# Changes to a nanobody modelled against ribosomal protein bS6c

The target is small ribosomal subunit protein bS6c from Florideophyceae.

Target sequence: MFLNTYEIVYILRPNTTEKVNLEIVSEYKNLIKKNGGYDICVQHRGRRHLSYNIKQYYDAIYVQMTFKGNGQMIGMIEKSMKFNEYIIRYLTTRQDKVIEPTITV

Starting nanobody, numbered sequentially along the chain: QVQLQESGGGLVQPGGSLRLSCAASGSTVSDNAMGWYRQAPGKQREPVAISPVNSPPQYAEPVKGRFTISRDNAQNKVYLQMNSLKPEDTAVYYCWLIPDDSDGPSWGQGTQVTVSS

The predicted pose of the binder on its target:
Amino acid sequence: MFLNTYEIVYILRPNTTEKVNLEIVSEYKNLIKKNGGYDICVQHRGRRHLSYNIKQYYDAIYVQMTFKGNGQMIGMIEKSMKFNEYIIRYLTTRQDKVIEPTITV
Amino acid sequence: QVQLQESGGGLVQPGGSLRLSCAASGSTVSDNAMGWYRQAPGKQREPVAISPVNSPPQYAEPVKGRFTISRDNAQNKVYLQMNSLKPEDTAVYYCWLIPDDSDGPSWGQGTQVTVSS
């Protein structure tokens, strides 16, 4: 059993209020914690224009979340995001192979 | 304010067994992910077992088949049954819990397990 660093970038409908945005963040943080994940960091990347429109949306609210977890947690999170009506898209990246061992100092 | 107290460590011969116990207060074990980490001298703390709230437990590869995590919701405790102990299992074992309203895990004080002839 190894815990890996995962990044999930998800985008919300542009009419999503700040209150709803924070509730969604809380929901996914809680799901991670209930499954033993930790080191959860959430970065609100703000509203951005989409390179193409999706169902009449020309922009979206971007949220970046990183945490320590495993593939089972990712499966549960992605299933939940698939059924969340506020989430237009999501993309998960595992970053355990991103760390370059070369340190210049 | 979650408090965790481990017990059950000690000296045991290779091939022996120990049962570690973790008593929780300030949080309910049935509602939270819990687990065990260990730290050998001079090494980083490493995961041993994770017990999610509503999913089967997960184990580190070196302990699969030998260690079993379990819960006693009535006594608000979690256990680690350690069988077929090896010298490389020697470490301080820490219980942890991730509280609902915290940014990270709460840790116990640790219990020493020493496996030696």
């Amino acid at each position: 059993m190894f815990l890996n660093t995962y990044e999930i970038v998800y985008i919300l409908r542009p009419n999503t209020t700040e209150k709803v945005n924070l509730e969604i963040v809380s929901e996914y943080k809680n799901l991670i914690k209930k499954n033993g994940g930790y080191d959860i960091c959430v970065q609100h990347r703000g509203r951005r224009h989409l390179s193409y429109n999706i169902k009449q949306y020309y922009d979206a609210i971007y949220v970046q979340m990183t945490f320590k977890g495993n593939g089972q947690m990712i499966g549960m999170i992605e299933k939940s995001m698939k059924f969340n009506e506020y989430i237009i898209r999501y993309l998960t990246t595992r970053q355990d192979k991103v760390i370059e061992p070369t340190i210049t100092v | 304010q979650v408090q965790l107290q481990e017990s059950g460590g000690g000296l045991v011969q290779p091939g022996g067994s120990l049962r570690l116990s973790c008593a929780a207060s300030g949080s309910t074990v049935s509602d939270n992910a819990m687990g065990w980490y260990r730290q050998a001298p001079g090494k980083q703390r490493e995961p041993v077992a994770i017990s999610p709230v509503n999913s089967p437990p997960q184990y580190a590869e070196p302990v699969k088949g030998r260690f079993t995590i379990s819960r006693d919701n009535a006594q608000n405790k979690v256990y680690l049954q350690m069988n077929s102990l090896k010298p490389e299992d020697t470490a301080v074992y820490y219980c942890w819990l991730i509280p609902d309203d915290s940014d990270g895990p709460s840790w116990g004080q640790g219990t020493q397990v020493t496996v030696s002839s």

All structures and outcomes here are computed predictions, and none is a laboratory measurement.

(1) The first mutant, V53M/S102T, is built on the starting design, which is the template until a better one replaces it. Binder Val53 in CDR2 packs against target Lys34 and forms a backbone-to-backbone hydrogen bond with it, while Ser102 in CDR3 has a backbone hydrogen bond to target Lys33. The mutant is predicted to weaken binding and is set aside. It has no reliable bound pose. Either larger side chain might disturb the backbone contacts with this target helix.

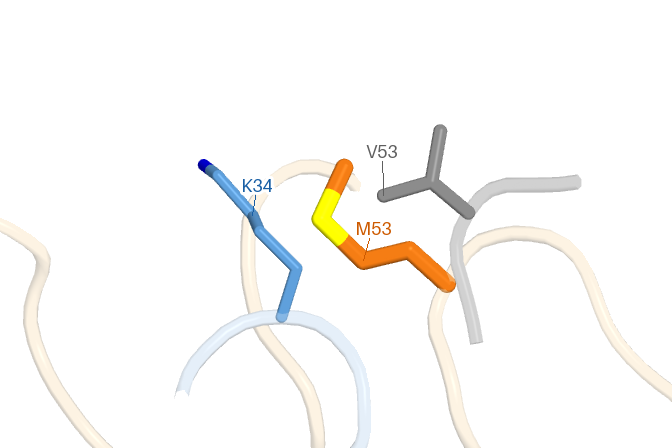
V53M beside target Lys34, with the old side chain in gray, the new one in orange and target residues in blue. These views use one predicted model apiece and draw its polar contacts as dashes; a bond that most other predictions lack is treated as absent in the text.

(2) A33N/I50W alters binder Ala33 in CDR1, which rests against target Lys34, and Ile50 in CDR2, which packs on target Met1. By the model, this mutant is far less likely to bind, and the template stays. The nanobody cannot be placed with confidence. Both changes add bulk where the surfaces already meet, so crowding is plausible, though neither can be blamed individually.

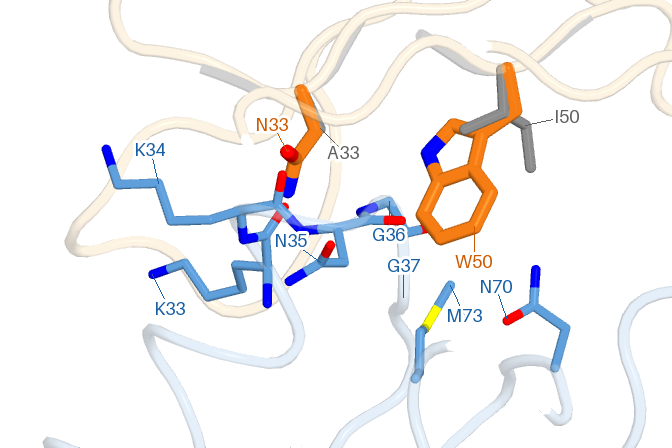
A33N/I50W overlaid on the template pose, near target Lys33 to Gly37, Asn70 and Met73.

(3) S30R replaces a CDR1 serine that has no consistent contact with the target. Predicted binding is essentially unchanged, and the change is not kept. Arg30 finds no steady partner either, which probably explains why the added length and positive charge matter so little.

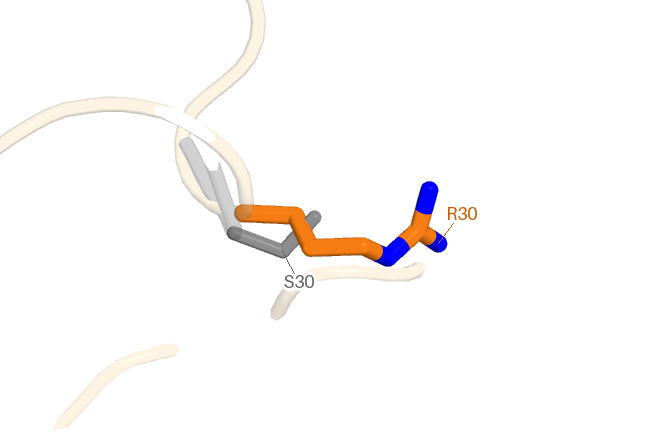
S30R, with no target residue close enough to be drawn.

(4) N32K/A33K puts lysines at neighboring CDR1 positions, where Asn32 grazes target Lys34 and Ala33 packs against it. The pair is computed to be strongly unfavorable and is dropped. No dependable complex emerges. Long, positive side chains facing target Lys34 could cause both crowding and charge repulsion.

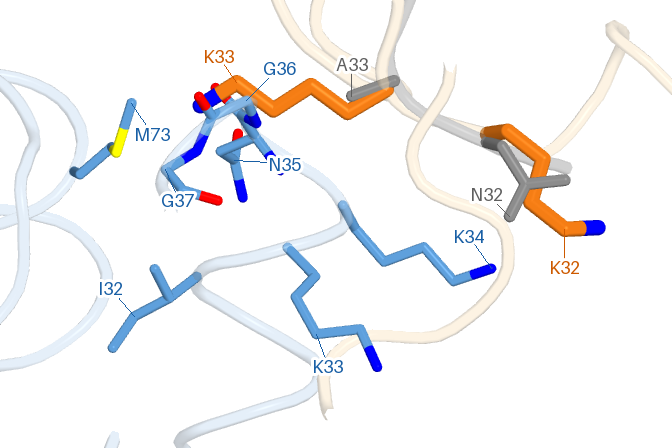
N32K/A33K overlaid on the template pose, near target Ile32 to Gly37 and Met73.

(5) N32E/V53G changes binder Asn32, at the edge of target Lys34, and Val53, which packs on that lysine and bonds to its backbone. This mutant is less likely to bind, by the model, so the template stands. Its pose is uncertain. Glutamate could in principle pair with the lysine, but glycine removes the valine's packing and makes CDR2 more flexible, which may outweigh any attraction. The two effects are not separated.

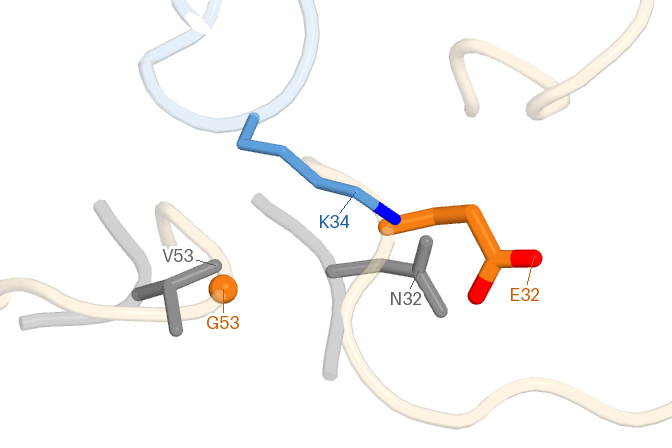
N32E/V53G beside target Lys34.

(6) P105A removes a CDR3 proline that only brushes target Tyr38. The change is computed to be about neutral and is not adopted. Ala105 does pack on Tyr38, binder Ile98 gains contact with target Gly37 and Tyr38, and binder Asp103 forms a backbone-to-backbone hydrogen bond with target Ile40. The added contacts do not explain why the outcome stays level.

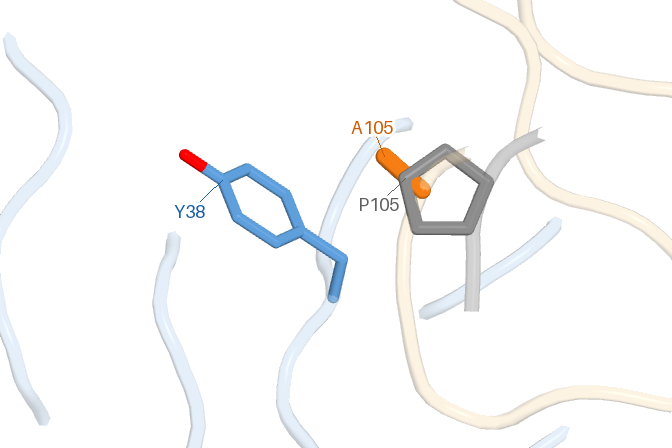
P105A beside target Tyr38.

(7) D31E/I98F/P99I spans two binder loops. Asp31 in CDR1 has a backbone hydrogen bond to target Lys34. In CDR3, Ile98 packs on target Lys33 and Gly36, and Pro99 lightly contacts Lys33. The combination is predicted to weaken binding sharply and is discarded. No trustworthy pose is found. A phenyl ring may be too large against Gly36, or losing the proline may reshape CDR3, but the cause cannot be assigned to one change.

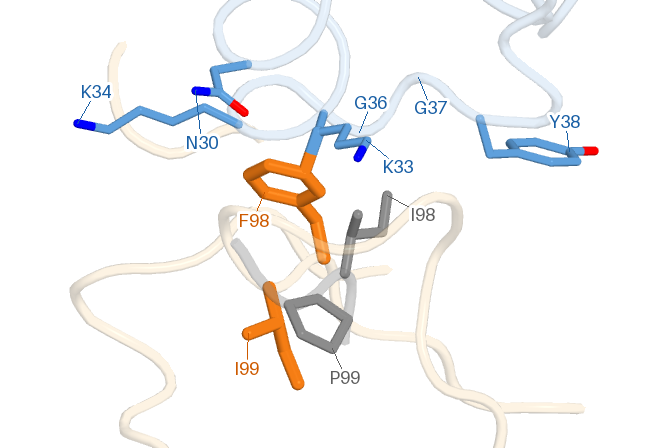
I98F and P99I near target Asn30, Lys33, Lys34 and Gly36 to Tyr38.

(8) S30R/I98V/G104H combines changes at binder Ser30 and Gly104, neither in steady contact with the target, with one at Ile98, which lies against target Lys33 and Gly36. The mutant is predicted to strengthen binding and becomes the template, with all three changes carried forward. Arg30 still has no partner, Val98 packs on target Lys33 and Tyr38, and His104 both packs on and hydrogen-bonds to target Asp39. Binder Trp96 gains packing on target Tyr38, while Asp103 packs on target Lys29 and pairs its backbone with that of Ile40. Binder Pro47 loses contact with target Met1, and Asp100 loses its salt bridge to target Lys34. Closer engagement of CDR3 with the target's Tyr38 to Ile40 loop probably outweighs these losses, although this mutant alone cannot divide the credit.

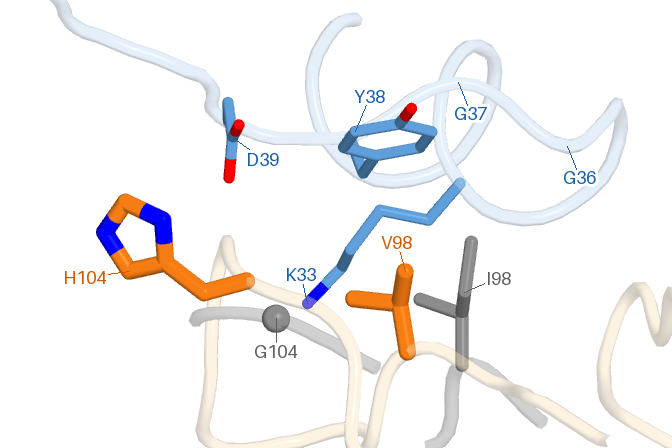
I98V and G104H near target Lys33 and Gly36 to Asp39.

(9) A33K, now made alone on the new template, replaces the CDR1 alanine that packs on target Lys34. The model rates this mutant much less likely to bind, and Ala33 is retained. There is no credible pose, so lysine here is enough to disrupt the modelled complex without N32K. Together with the asparagine in mutant 2, this suggests that the site has room only for a small side chain, with charge repulsion a possible further cost for lysine.

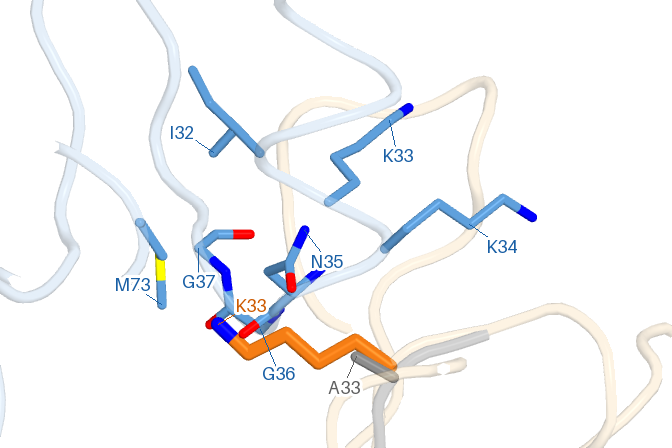
A33K overlaid on the template pose, near target Ile32 to Gly37 and Met73.

(10) D31Y exchanges the CDR1 aspartate that has a backbone hydrogen bond to target Lys34 for an aromatic residue. It makes no appreciable difference to predicted binding, and the template keeps Asp31. Tyr31 preserves the same bond. Because the contact runs through the backbone, the side chain's charge and size appear to matter little.

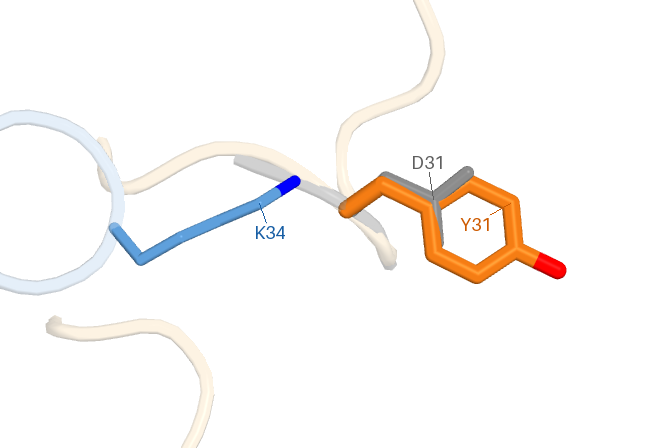
D31Y beside target Lys34.

(11) H104G restores the original CDR3 glycine in place of the histidine that packs on and hydrogen-bonds to target Asp39. The reversal is computed to be unfavorable, so His104 stays. Gly104 makes only marginal contact with Asp39, and the return of the salt bridge between binder Asp100 and target Lys34 does not compensate. This isolates a contribution from His104, probably because its ring offers the aspartate both a hydrogen-bond donor and a packing surface.

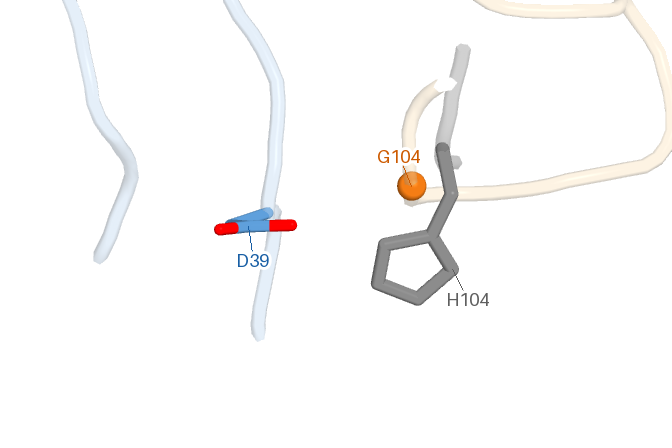
H104G beside target Asp39.

(12) W96Q replaces the tryptophan at the base of CDR3, which packs on target Gly36 and Tyr38. By the model, the mutant is more likely to bind, and it is the next template. Gln96 itself hardly reaches Tyr38. The binder's framework Tyr37 gives up a hydrogen bond to target Tyr38 and packs on target Leu3 instead. Removing the bulky ring may let the framework settle against the target's N-terminus, but the contacts do not fully account for the gain.

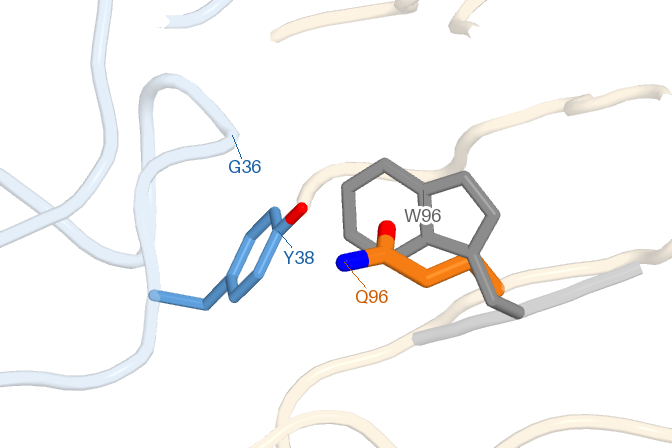
W96Q near target Gly36 and Tyr38.

(13) S55R/P105A changes Ser55 in CDR2, which skims target Asn35 and Met76, and Pro105 in CDR3, which in this template packs on target Tyr38. The pair is computed to be favorable, and both changes enter the template. Arg55 hydrogen-bonds to Asn35, and Ala105 keeps the packing on Tyr38. Binder Val98 shifts from target Tyr38 to Gly36, and framework Trp107 now packs on Tyr38. Binder Ala33 loses a contact with target Asn35, and Pro99 loses a backbone hydrogen bond to target Lys33. The arginine's longer reach may help, as may a freer CDR3 backbone. P105A was neutral alone, but on a different template, so the credit remains unassigned.

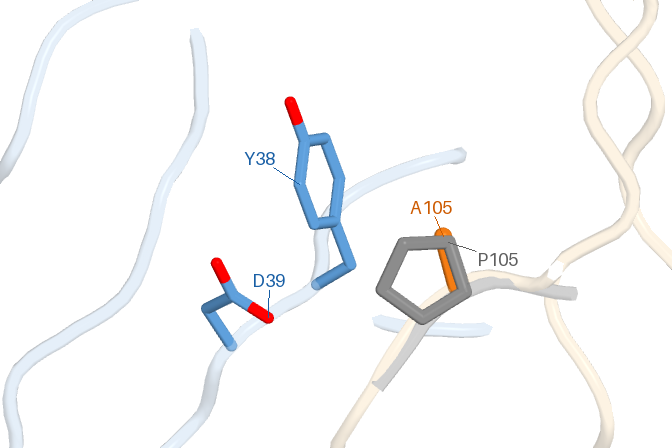
P105A near target Tyr38 and Asp39.

(14) P52V replaces the CDR2 proline that packs on target Asn35. The change is predicted to weaken binding and is not carried forward. Val52 still packs on Asn35, but neighboring Val53 loses both its packing and its backbone hydrogen bond with target Lys34. The proline ring probably holds CDR2 in the shape that presents Val53 to the target helix.

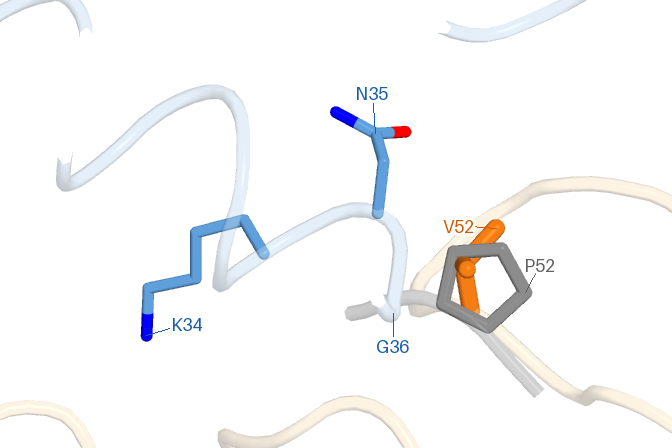
P52V near target Lys34, Asn35 and Gly36.

(15) R55S/S102Y/A105D alters binder Arg55, which hydrogen-bonds to target Asn35, Ser102, which has a backbone bond to target Lys33, and Ala105, which packs on target Tyr38. Binding is far less likely, by the model, and the template is unchanged. The bound arrangement is no longer well defined. Earlier templates held a pose with Ser55, so suspicion falls more on the bulk of Tyr102 or the charge of Asp105, though neither is isolated.

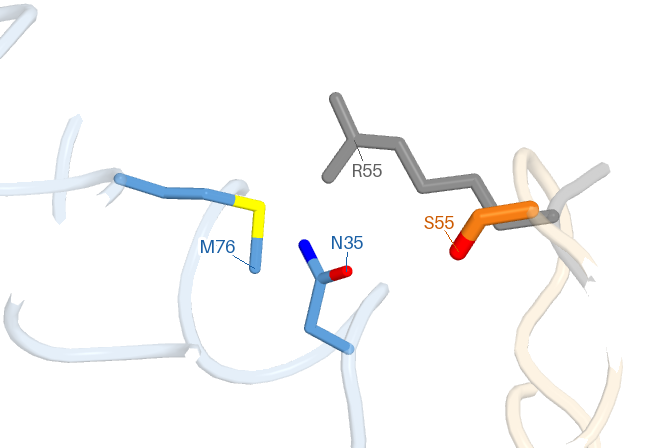
R55S overlaid on the template pose, near target Asn35 and Met76.

(16) D103S shortens and neutralizes a CDR3 aspartate. In the template, Asp103 forms salt bridges with target Lys29 and Lys33, packs on Lys29 and Ile40, and makes backbone-to-backbone hydrogen bonds with Asp39 and Ile40. This single change is computed to be highly unfavorable, and Asp103 remains. The model no longer settles on a pose. Serine could make the same backbone bonds but not the salt bridges, which suggests that the carboxylate anchors CDR3 to the target's lysines.

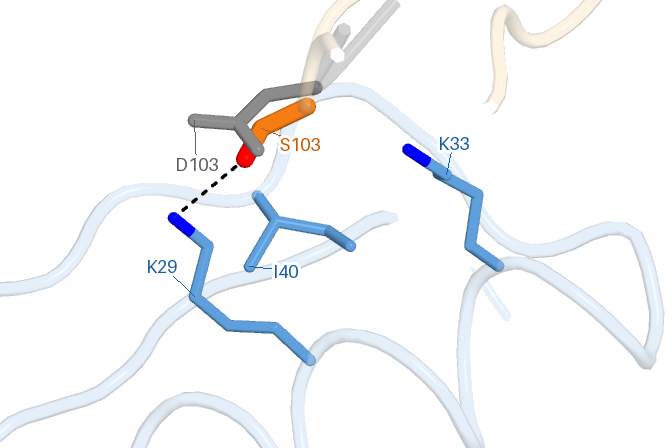
D103S near target Lys29, Lys33 and Ile40.

(17) A105E replaces the CDR3 alanine that packs on target Tyr38. It is predicted to weaken binding greatly and is rejected. No convincing pose results. Proline and alanine are both accommodated here, whereas glutamate, like the aspartate-containing mutant 15, disrupts the modelled complex. A carboxylate is probably costly to bury against the Tyr38 ring and may also be repelled by nearby target Asp39.

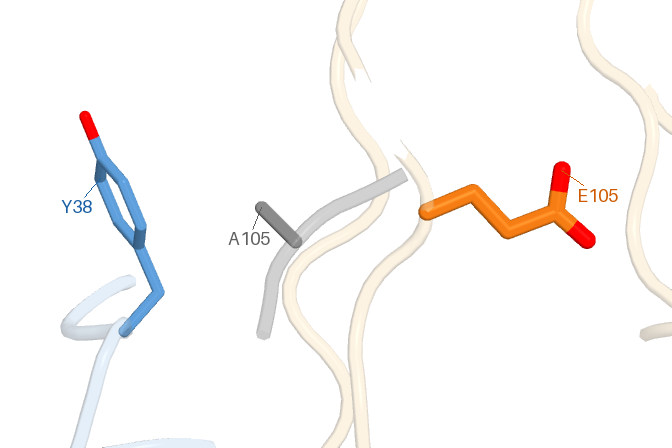
A105E overlaid on the template pose, beside target Tyr38.

The best design overall is mutant 13, which carries S30R/S55R/W96Q/I98V/G104H/P105A. It has a confidently modelled interface and is predicted to bind far better than the starting nanobody.

Final sequence: QVQLQESGGGLVQPGGSLRLSCAASGSTVRDNAMGWYRQAPGKQREPVAISPVNRPPQYAEPVKGRFTISRDNAQNKVYLQMNSLKPEDTAVYYCQLVPDDSDHASWGQGTQVTVSS

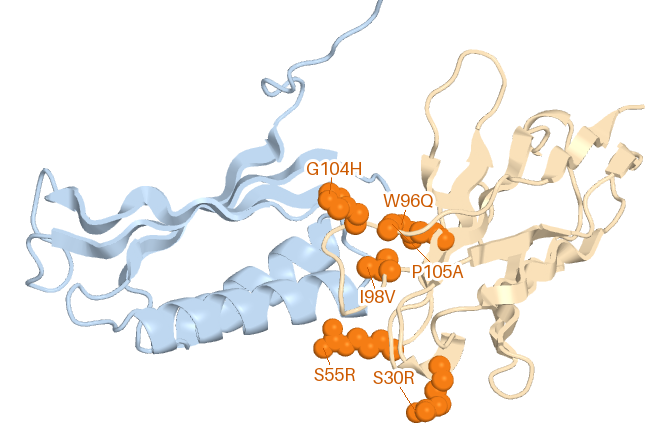
The final complex, with the target in pale blue, the binder in pale orange and side chains that differ from the start as orange spheres.

The predictions favor a binder that engages the target's lysine-rich helix from Lys29 to Asn35, the following loop through Ile40, and the N-terminus. In CDR3 they favor an acidic residue at 103 to pair with target Lys29 and Lys33, a hydrogen-bonding histidine at 104 facing target Asp39, and a compact, nonpolar residue at 105 against target Tyr38. Glutamine is preferred to tryptophan at 96. Val98 and Arg55 are part of the best design, but each arrives with other changes and its own contribution is unknown.

Along the helix, the predictions favor a small residue at binder position 33 and a proline at 52 that keeps Val53 against target Lys34. Binder Asp31, Asp100 and Ser102 add backbone hydrogen bonds to this helix. At the target's N-terminus, binder Tyr37, Pro47, Ile50 and Gln58 pack on Met1 or Leu3, and Gln58 also hydrogen-bonds to target Asn70 and Gln72. Binder positions 30 and 31 appear tolerant of other side chains.

The predictions argue against lysine at binder position 33, an acid at 105, and removal of Pro52, Asp103 or His104. Larger side chains at 50, 53, 98 and 102 also warrant caution, although they are tested only in combination with other changes.